Q: The target is the flagellar protein FliJ from Pseudomonadota, with this sequence: MFDWLRQLLLSAKARRELLEVLEHQAQAAKEQLNESLLLAHTATHPETKVTRLEFAKSKFAELQTIAAEHPRIRLTNEQEVDAAIKLLEEEFAQAGYYAMAEARRRQSVSAHVNLSQEAEKLLAINRERR

The starting antibody Fv, numbered sequentially along each chain, is: VH: QVQLQESGPGLVKPSETLSLTCTVSGFSNQVRVIHWVRQAPGKGLEWLGVINSLGYAIYNTPFTSRLTISVDTSKNQFSLKLSSVTAADTAVYYCAREYQSNFSHWGQGTLVTVSS VL: EIVLTQSPDFQSVTPKEKVTITCRASQSISSGFHWYQQKPDQSPKLLIKHGSTLESGIPSRFSGSGSGTDFTLTINSLEAEDAATYYCQQNIQTSYTFGQGTKLEIK

Folding the sequences together gives this model.
């Protein structure tokens, strides 16, 4: 048997094995995507709703990346998922969920900065007492 | 205008499967989240489960072994199947739309009686 | 699971009176609390959303208040058409439960 033919057959086996691994990864990501889209709707806190939607978008992007290299793995309902994400984004923007989540983040950052500034003031006062 | 309507047989024999359909209209190209709720005669409201238009469902814990909720997005139809029914499953069955964590729209309800 | 306990189970009231219905949660609720009205042989109707926000088309005699574990529905001048059963509801962690209901009858 020619060496080039044996290497071609081994490469084909390796490709099939890689495809099986990617199919399992894609199935897990699909399940996480679908769950996160439902939970983005049913969660009650705006920050949680935004986090769930962003996680769903991340899993959708992961699936699109896999499908770009391996078209056989592409979601059969990809357009439906894309439309669902866009409609949720519009709904969340209209309900003000992004603004509420951002205001909470700014409040947390501002509190941290204020504590750091207070610590610096205390250090300066102690230095002067010497 | 959002409208929901339940349909299905009003009589089901014990041990058989109760099967209902919720037809939804008035939603243009929006993702839909539909709940099933039932009410036994003279009793309160009992939540059964929820599904989105992509087909992902969550069920109330006592029903996880008997209940299946599904969707046919081409027909805007949501279906409920409850297997192994008993007289305790006699109730009015509602579908309801969730919006902003509340049930903003309800169907008229359909009575299902489980009887020999 | 959060259990919602309403009080009273039943109340017979005179028109024009003020009515107070309470709902106690077994755990603290920060959001996702609602009130529904159900008239005989009708489907439930959303009355108050998010604890205190009146749904569009609901008369101003209805109000909701409370937070944490204790929530209150108030009807400030009862009308004959308010004869119904009232349910509280919560939907935290994709767990949807209703109170057992409060039936109001009017004399």
């Amino acid at each position: 048997m020619f060496d080039w033919l044996r290497q071609l057959l081994l490469s084909a086996k390796a490709r099939r094995e890689l495809l099986e691994v990617l199919e399992h990864q894609a199935q897990a990501a699909k399940e996480q995507l679908n769950e996160s889209l439902l939970l983005a709707h049913t969660a009650t806190h705006p920050e949680t709703k935004v986090t769930r939607l962003e996680f769903a978008k991340s899993k959708f992007a992961e699936l699109q990346t896999i499908a770009a290299e391996h078209p056989r793995i592409r979601l059969t309902n990809e357009q439906e998922v894309d439309a669902a994400i866009k409609l949720l984004e519009e709904e969340f923007a209209q309900a003000g969920y992004y603004a509420m989540a951002e205001a909470r983040r700014r409040q947390s950052v501002s509190a941290h900065v204020n504590l750091s500034q207070e610590a610096e003031k205390l250090l300066a006062i102690n230095r002067e007492r010497r | 205008q959002v409208q929901l309507q339940e349909s299905g047989p009003g009589l089901v024999k014990p041990s058989e499967t109760l099967s209902l359909t919720c037809t939804v209209s008035g939603f243009s190209n929006q993702v839909r989240v539909i709940h099933w709720v039932r009410q036994a005669p003279g009793k309160g409201l009992e939540w059964l489960g929820v599904i989105n238009s992509l087909g992902y469902a969550i069920y109330n814990t006592p029903f996880t072994s008997r209940l299946t909720i599904s969707v046919d997005t081409s027909k805007n139809q949501f279906s409920l199947k409850l297997s192994s029914v008993t007289a305790a499953d006699t109730a009015v069955y509602y579908c309801a739309r969730e919006y902003q964590s509340n049930f903003s729209h309800w169907g008229q309800g359909t009575l299902v009686t489980v009887s020999s | 699971e959060i259990v919602l306990t309403q009080s009273p189970d039943f109340q017979s009231v005179t028109p024009k009176e003020k009515v107070t219905i309470t709902c106690r949660a077994s755990q603290s609720i920060s959001s996702g609390f609602h009130w529904y009205q159900q008239k005989p042989d009708q489907s439930p109707k959303l009355l108050i959303k998010h604890g205190s926000t009146l749904e569009s088309g609901i008369p101003s005699r209805f109000s909701g208040s409370g937070s944490g574990t204790d929530f209150t529905l108030t009807i400030n001048s009862l009308e004959a058409e308010d004869a119904a059963t009232y349910y509280c509801q919560q939907n935290i962690q994709t767990s949807y439960t209703f109170g057992q209901g409060t039936k109001l009858e009017i004399k």

A: All structures and effects discussed here come from computational prediction, not measurement, and real binding may differ.

Q: What happens with heavy L54N/light S31D?

A: The predicted effect is strongly negative. Originally, heavy L54 in CDR-H2 rests against target E80, and light S31 in CDR-L1 hydrogen-bonds to target T44. The candidate cannot be placed reliably on the target, so there are no new contacts to show which swap is responsible. Neither is kept.

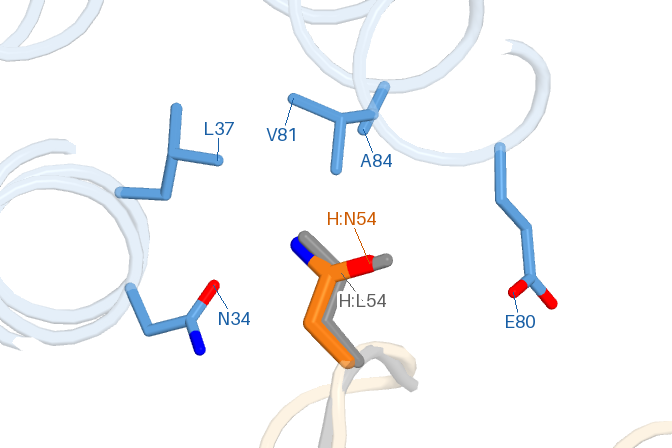
Heavy L54N is overlaid on the earlier design's pose near target E80 and V81, with the old side chain gray, the new one orange and target residues blue. The close-ups each come from a single predicted structure, whose polar contacts are dashed; the text counts only contacts that most of the models share.

Q: What about heavy N52H?

A: It is predicted to improve binding. In CDR-H2, asparagine touches target L38, while histidine reaches both L37 and L38, probably because its ring covers more of this nonpolar helical surface. Heavy R32 also gains contact with target H41, A84 and L87. This becomes the best design so far.

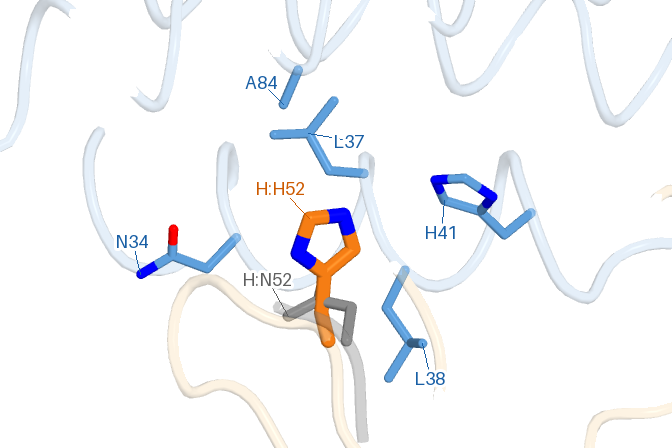
Heavy N52H is shown with target L37, L38 and H41.

Q: How does light S31N/I92S fare on that background?

A: The predicted effect is positive, and both swaps carry forward. Where serine hydrogen-bonds to target T44, light N31 bonds to that loop residue's backbone and also lies against it. Light position 92, in CDR-L3, only grazes T44 either way. Elsewhere, heavy Y56 and the backbone of heavy Q100 gain hydrogen bonds to target E35 and E91, respectively, while heavy R32 leaves target H41. The contacts point toward light N31, but neither swap is tested alone.

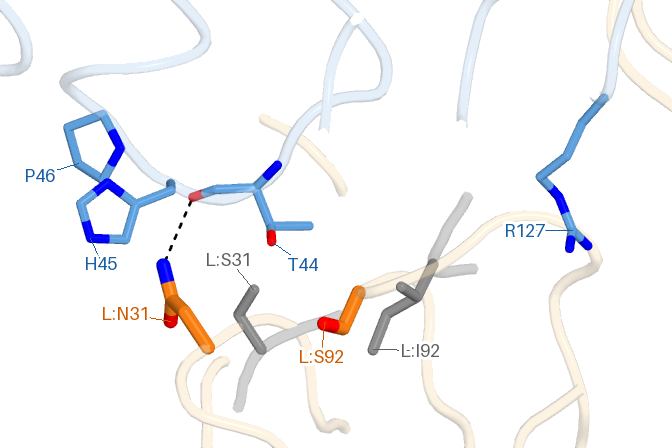
Light S31N/I92S appears with target T44, H45 and P46.

Q: What does heavy V33I do?

A: It is predicted to destabilize the complex severely, so valine stays. Heavy V33, in CDR-H1, sits against target L38 and H41, whereas the isoleucine candidate has no dependable placement. The site may be too tight for an extra carbon.

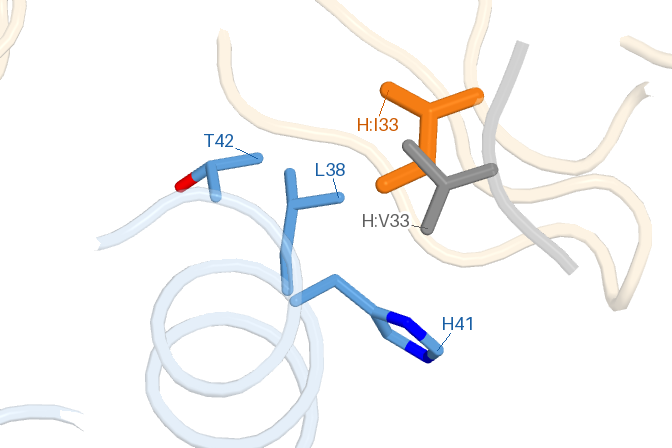
Heavy V33I is drawn beside target L38, H41 and T42.

Q: And heavy I58H?

A: This swap is predicted to impair binding greatly and is dropped. Isoleucine in CDR-H2 leans on target L38, but histidine hardly reaches it, and the hydrogen bond from heavy Y56 to target E35 disappears. A polar ring here seems a poor substitute for an aliphatic side chain against leucine.

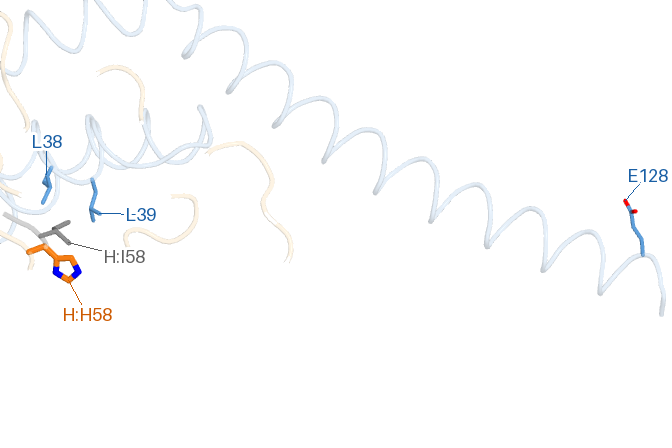
Heavy I58H is shown near target L38 and L39.

Q: How does heavy V50A compare?

A: Its predicted effect is negative, so the best design so far stands. Valine in CDR-H2 meets target L38, while alanine makes no consistent contact, presumably because it is too short. Heavy R32 regains target H41, but heavy Q100 loses its packing and backbone hydrogen bond with target E91.

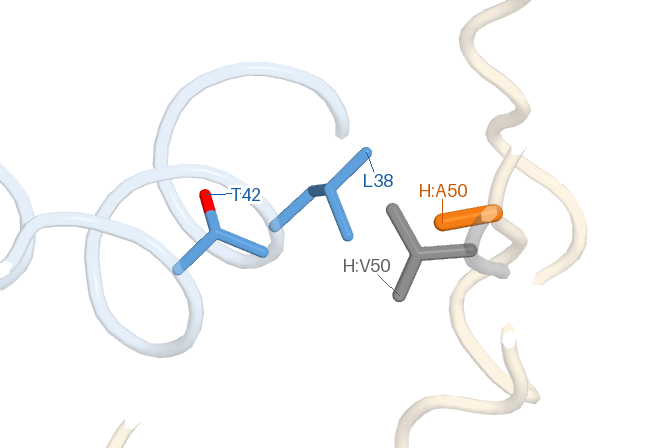
Heavy V50A appears beside target L38 and T42.

Q: What comes of light G32Y?

A: The complex is predicted to be far less stable, and glycine stays. Glycine in CDR-L1 only brushes target T44, whereas tyrosine presses against it and bonds to its backbone. However, light N31 loses its own bond to that backbone, heavy S101 loses its bond to the backbone of target A43, and heavy E98 parts from target T42. The bulky ring may gain its contacts by displacing its neighbors.

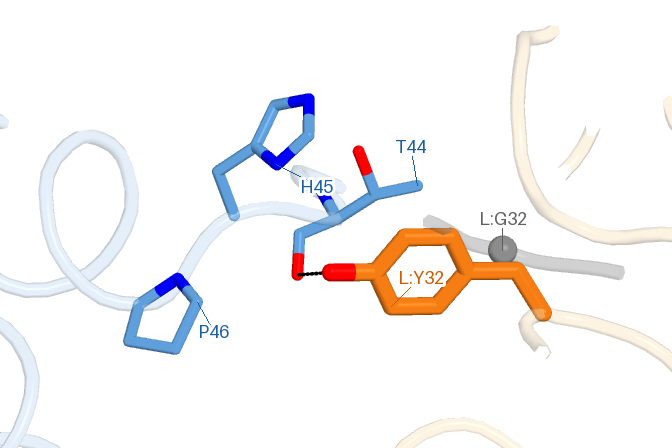
Light G32Y is drawn with target T44, H45 and P46.

Q: What about light N31L?

A: It is predicted to stabilize the complex and joins the best design so far. Leucine gives up asparagine's hydrogen bond to the target T44 backbone but lies against both T44 and H45. The backbone of light N91 now bonds to T44, heavy E98 shifts from target T42 to H41, and heavy S101 loses its bond to target A43. Covering this loop apparently matters more at light position 31 than hydrogen-bonding to it.

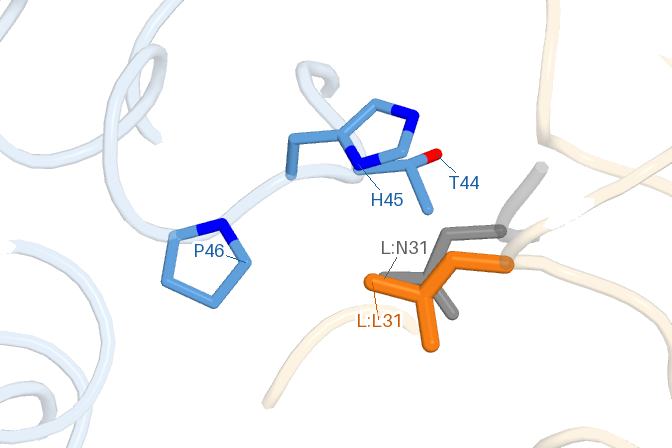
Light N31L is shown beside target T44, H45 and P46.

Q: How does heavy E98D turn out?

A: Binding is predicted to improve, and the swap is kept. Glutamate in CDR-H3 rests on target H41, while the shorter aspartate only skims H41 and T42. Meanwhile, heavy S101 gains hydrogen bonds to the backbone of target H41 and A43, and heavy Q30 reaches target L87. Heavy Y99 loses a bond to target Q94, and heavy Q100 loses its hold on target E91. The shorter side chain may let CDR-H3 settle against the target backbone, outweighing those losses.

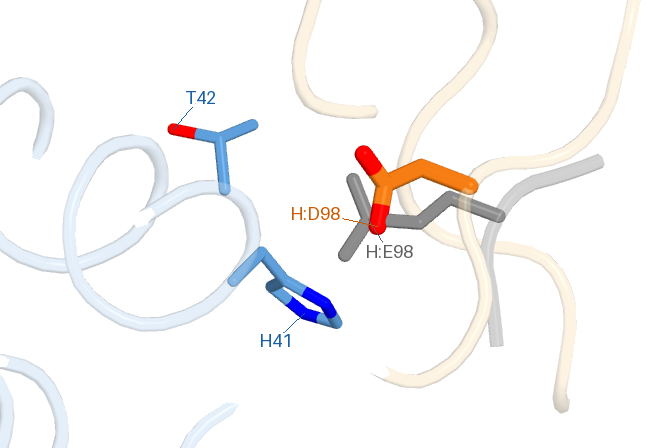
Heavy E98D appears with target H41 and T42.

Q: What is the effect of heavy V33G?

A: The prediction is sharply negative, and valine remains. Valine contacts target L38 and H41, but glycine keeps only a faint touch on H41. Although heavy D98 gains packing and hydrogen bonds with H41, heavy Q30 and Y99 lose target L87 and E91, respectively, and heavy Y56 loses its bond to target E35. Together with the isoleucine result, this suggests a site closely matched to valine's size.

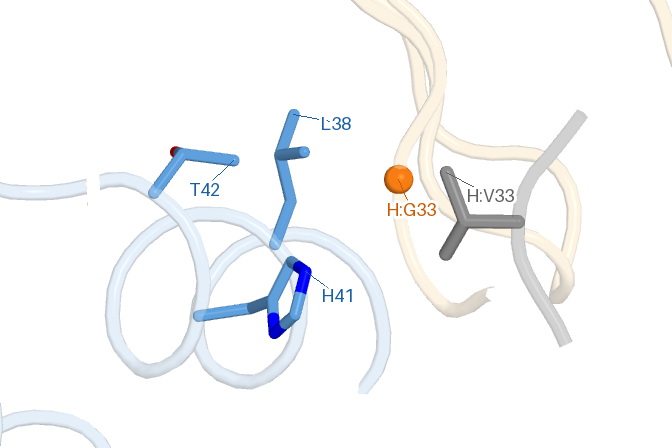
Heavy V33G is drawn near target L38, H41 and T42.

Q: And heavy Y56L/Q100V?

A: The pair is predicted to impair binding severely and is set aside. Beforehand, heavy Y56 in CDR-H2 lies across target N34, E35 and L38 and hydrogen-bonds to E35, while heavy Q100 in CDR-H3 scarcely meets target E91, A95 and Y97. The candidate's position on the target is uncertain. Losing tyrosine's broad contact is a plausible cause, but the swaps cannot be separated.

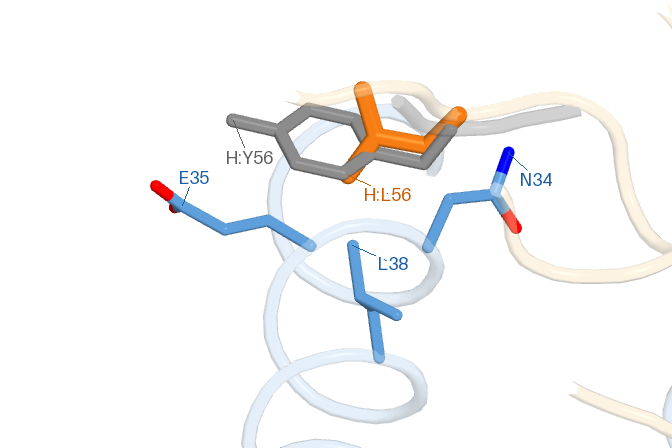
Heavy Y56L is overlaid on the earlier design's pose beside target N34, E35 and L38.

Q: What does heavy Y56H do?

A: The predicted effect is about neutral, so tyrosine stays. Histidine still covers target N34, E35 and L38 but lacks the hydrogen bond to E35. This suggests that a flat ring against the helix matters more than that bond.

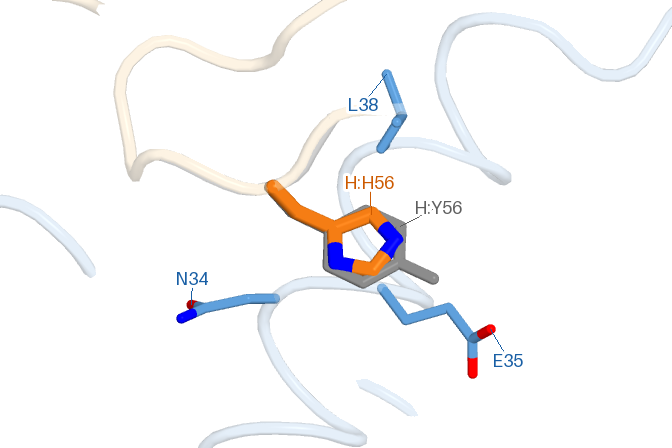
Heavy Y56H is shown with target N34, E35 and L38.

Q: How does light L31S/G32S fare?

A: It is predicted to destabilize the complex greatly, and neither swap is kept. Light S31 loses leucine's contacts with target T44 and H45, while light S32 packs and hydrogen-bonds with T44, which glycine only grazes. Heavy S101 also meets T44, but heavy Q30 and Y99 lose target L87 and E91. Lost leucine coverage, crowding at light position 32, or both could be responsible.

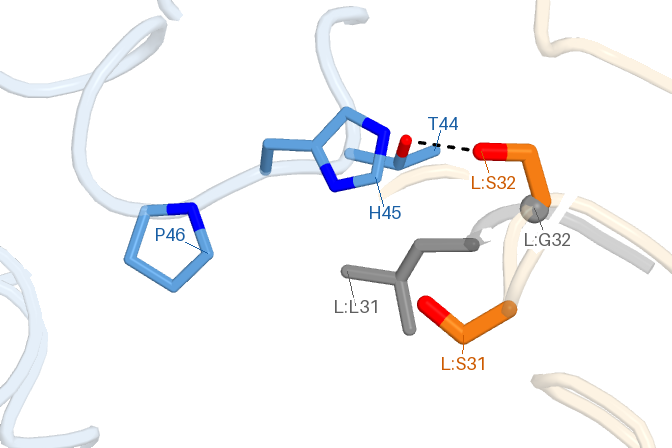
Light L31S/G32S appears near target T44, H45 and P46.

Q: What about heavy R32L/L54Y?

A: A large negative effect is predicted, leaving the best design so far unchanged. Heavy R32 in CDR-H1 lies along target A84 and L87, whereas leucine finds no lasting contact. Heavy L54 touches target E80 and V81; tyrosine instead touches E80 and A84 and bonds to the E80 backbone. Other contacts appear, including a bond from heavy H52 to the target N34 backbone, but heavy Q30 and Y99 lose their packing and heavy Y56 its bond to target E35. Arginine's reach may be needed, or tyrosine may shift the fit.

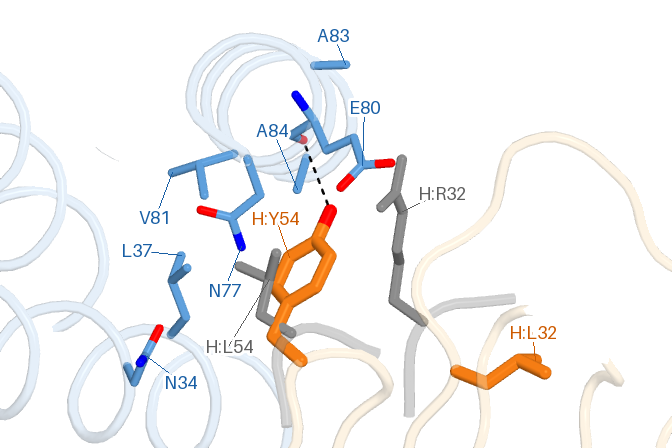
Heavy R32L/L54Y is drawn with target E80, V81 and A84.

Q: Which candidate is best overall?

A: The one carrying heavy N52H/E98D and light S31L/I92S, which is predicted to bind far better than the start. Its sequence is: VH: QVQLQESGPGLVKPSETLSLTCTVSGFSNQVRVIHWVRQAPGKGLEWLGVIHSLGYAIYNTPFTSRLTISVDTSKNQFSLKLSSVTAADTAVYYCARDYQSNFSHWGQGTLVTVSS VL: EIVLTQSPDFQSVTPKEKVTITCRASQSISLGFHWYQQKPDQSPKLLIKHGSTLESGIPSRFSGSGSGTDFTLTINSLEAEDAATYYCQQNSQTSYTFGQGTKLEIK

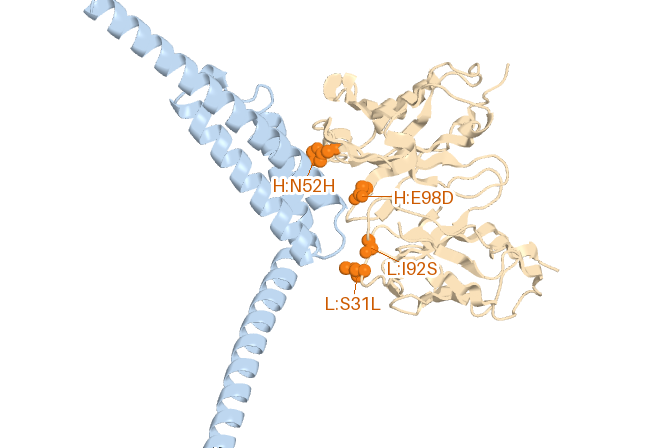
The whole final complex shows the target in pale blue and the binder in pale orange, with side chains that differ from the start as orange spheres.

Q: What does this target want from a binder?

A: The predictions favor a snug, largely nonpolar surround for target L38: valines at heavy 33 and 50, isoleucine at heavy 58, histidine at heavy 52, and a tyrosine or histidine ring at heavy 56. At target T44 and H45, they favor leucine at light 31 beside glycine at light 32. They prefer the shorter aspartate at heavy 98, with heavy S101 bonding to the target backbone. Heavy Q30, R32, L54 and Y99 supply long or bulky side chains along the target's helical stretch from E80 to E91.

They disfavor enlarging or removing the side chain at heavy 33, shortening heavy 50, and placing histidine at heavy 58 or bulk at light 32. Replacements of heavy R32 or L54 also fare poorly, though only paired swaps test them. Across these candidates, a new hydrogen bond does not by itself promise better predicted binding, especially when nearby packing is lost.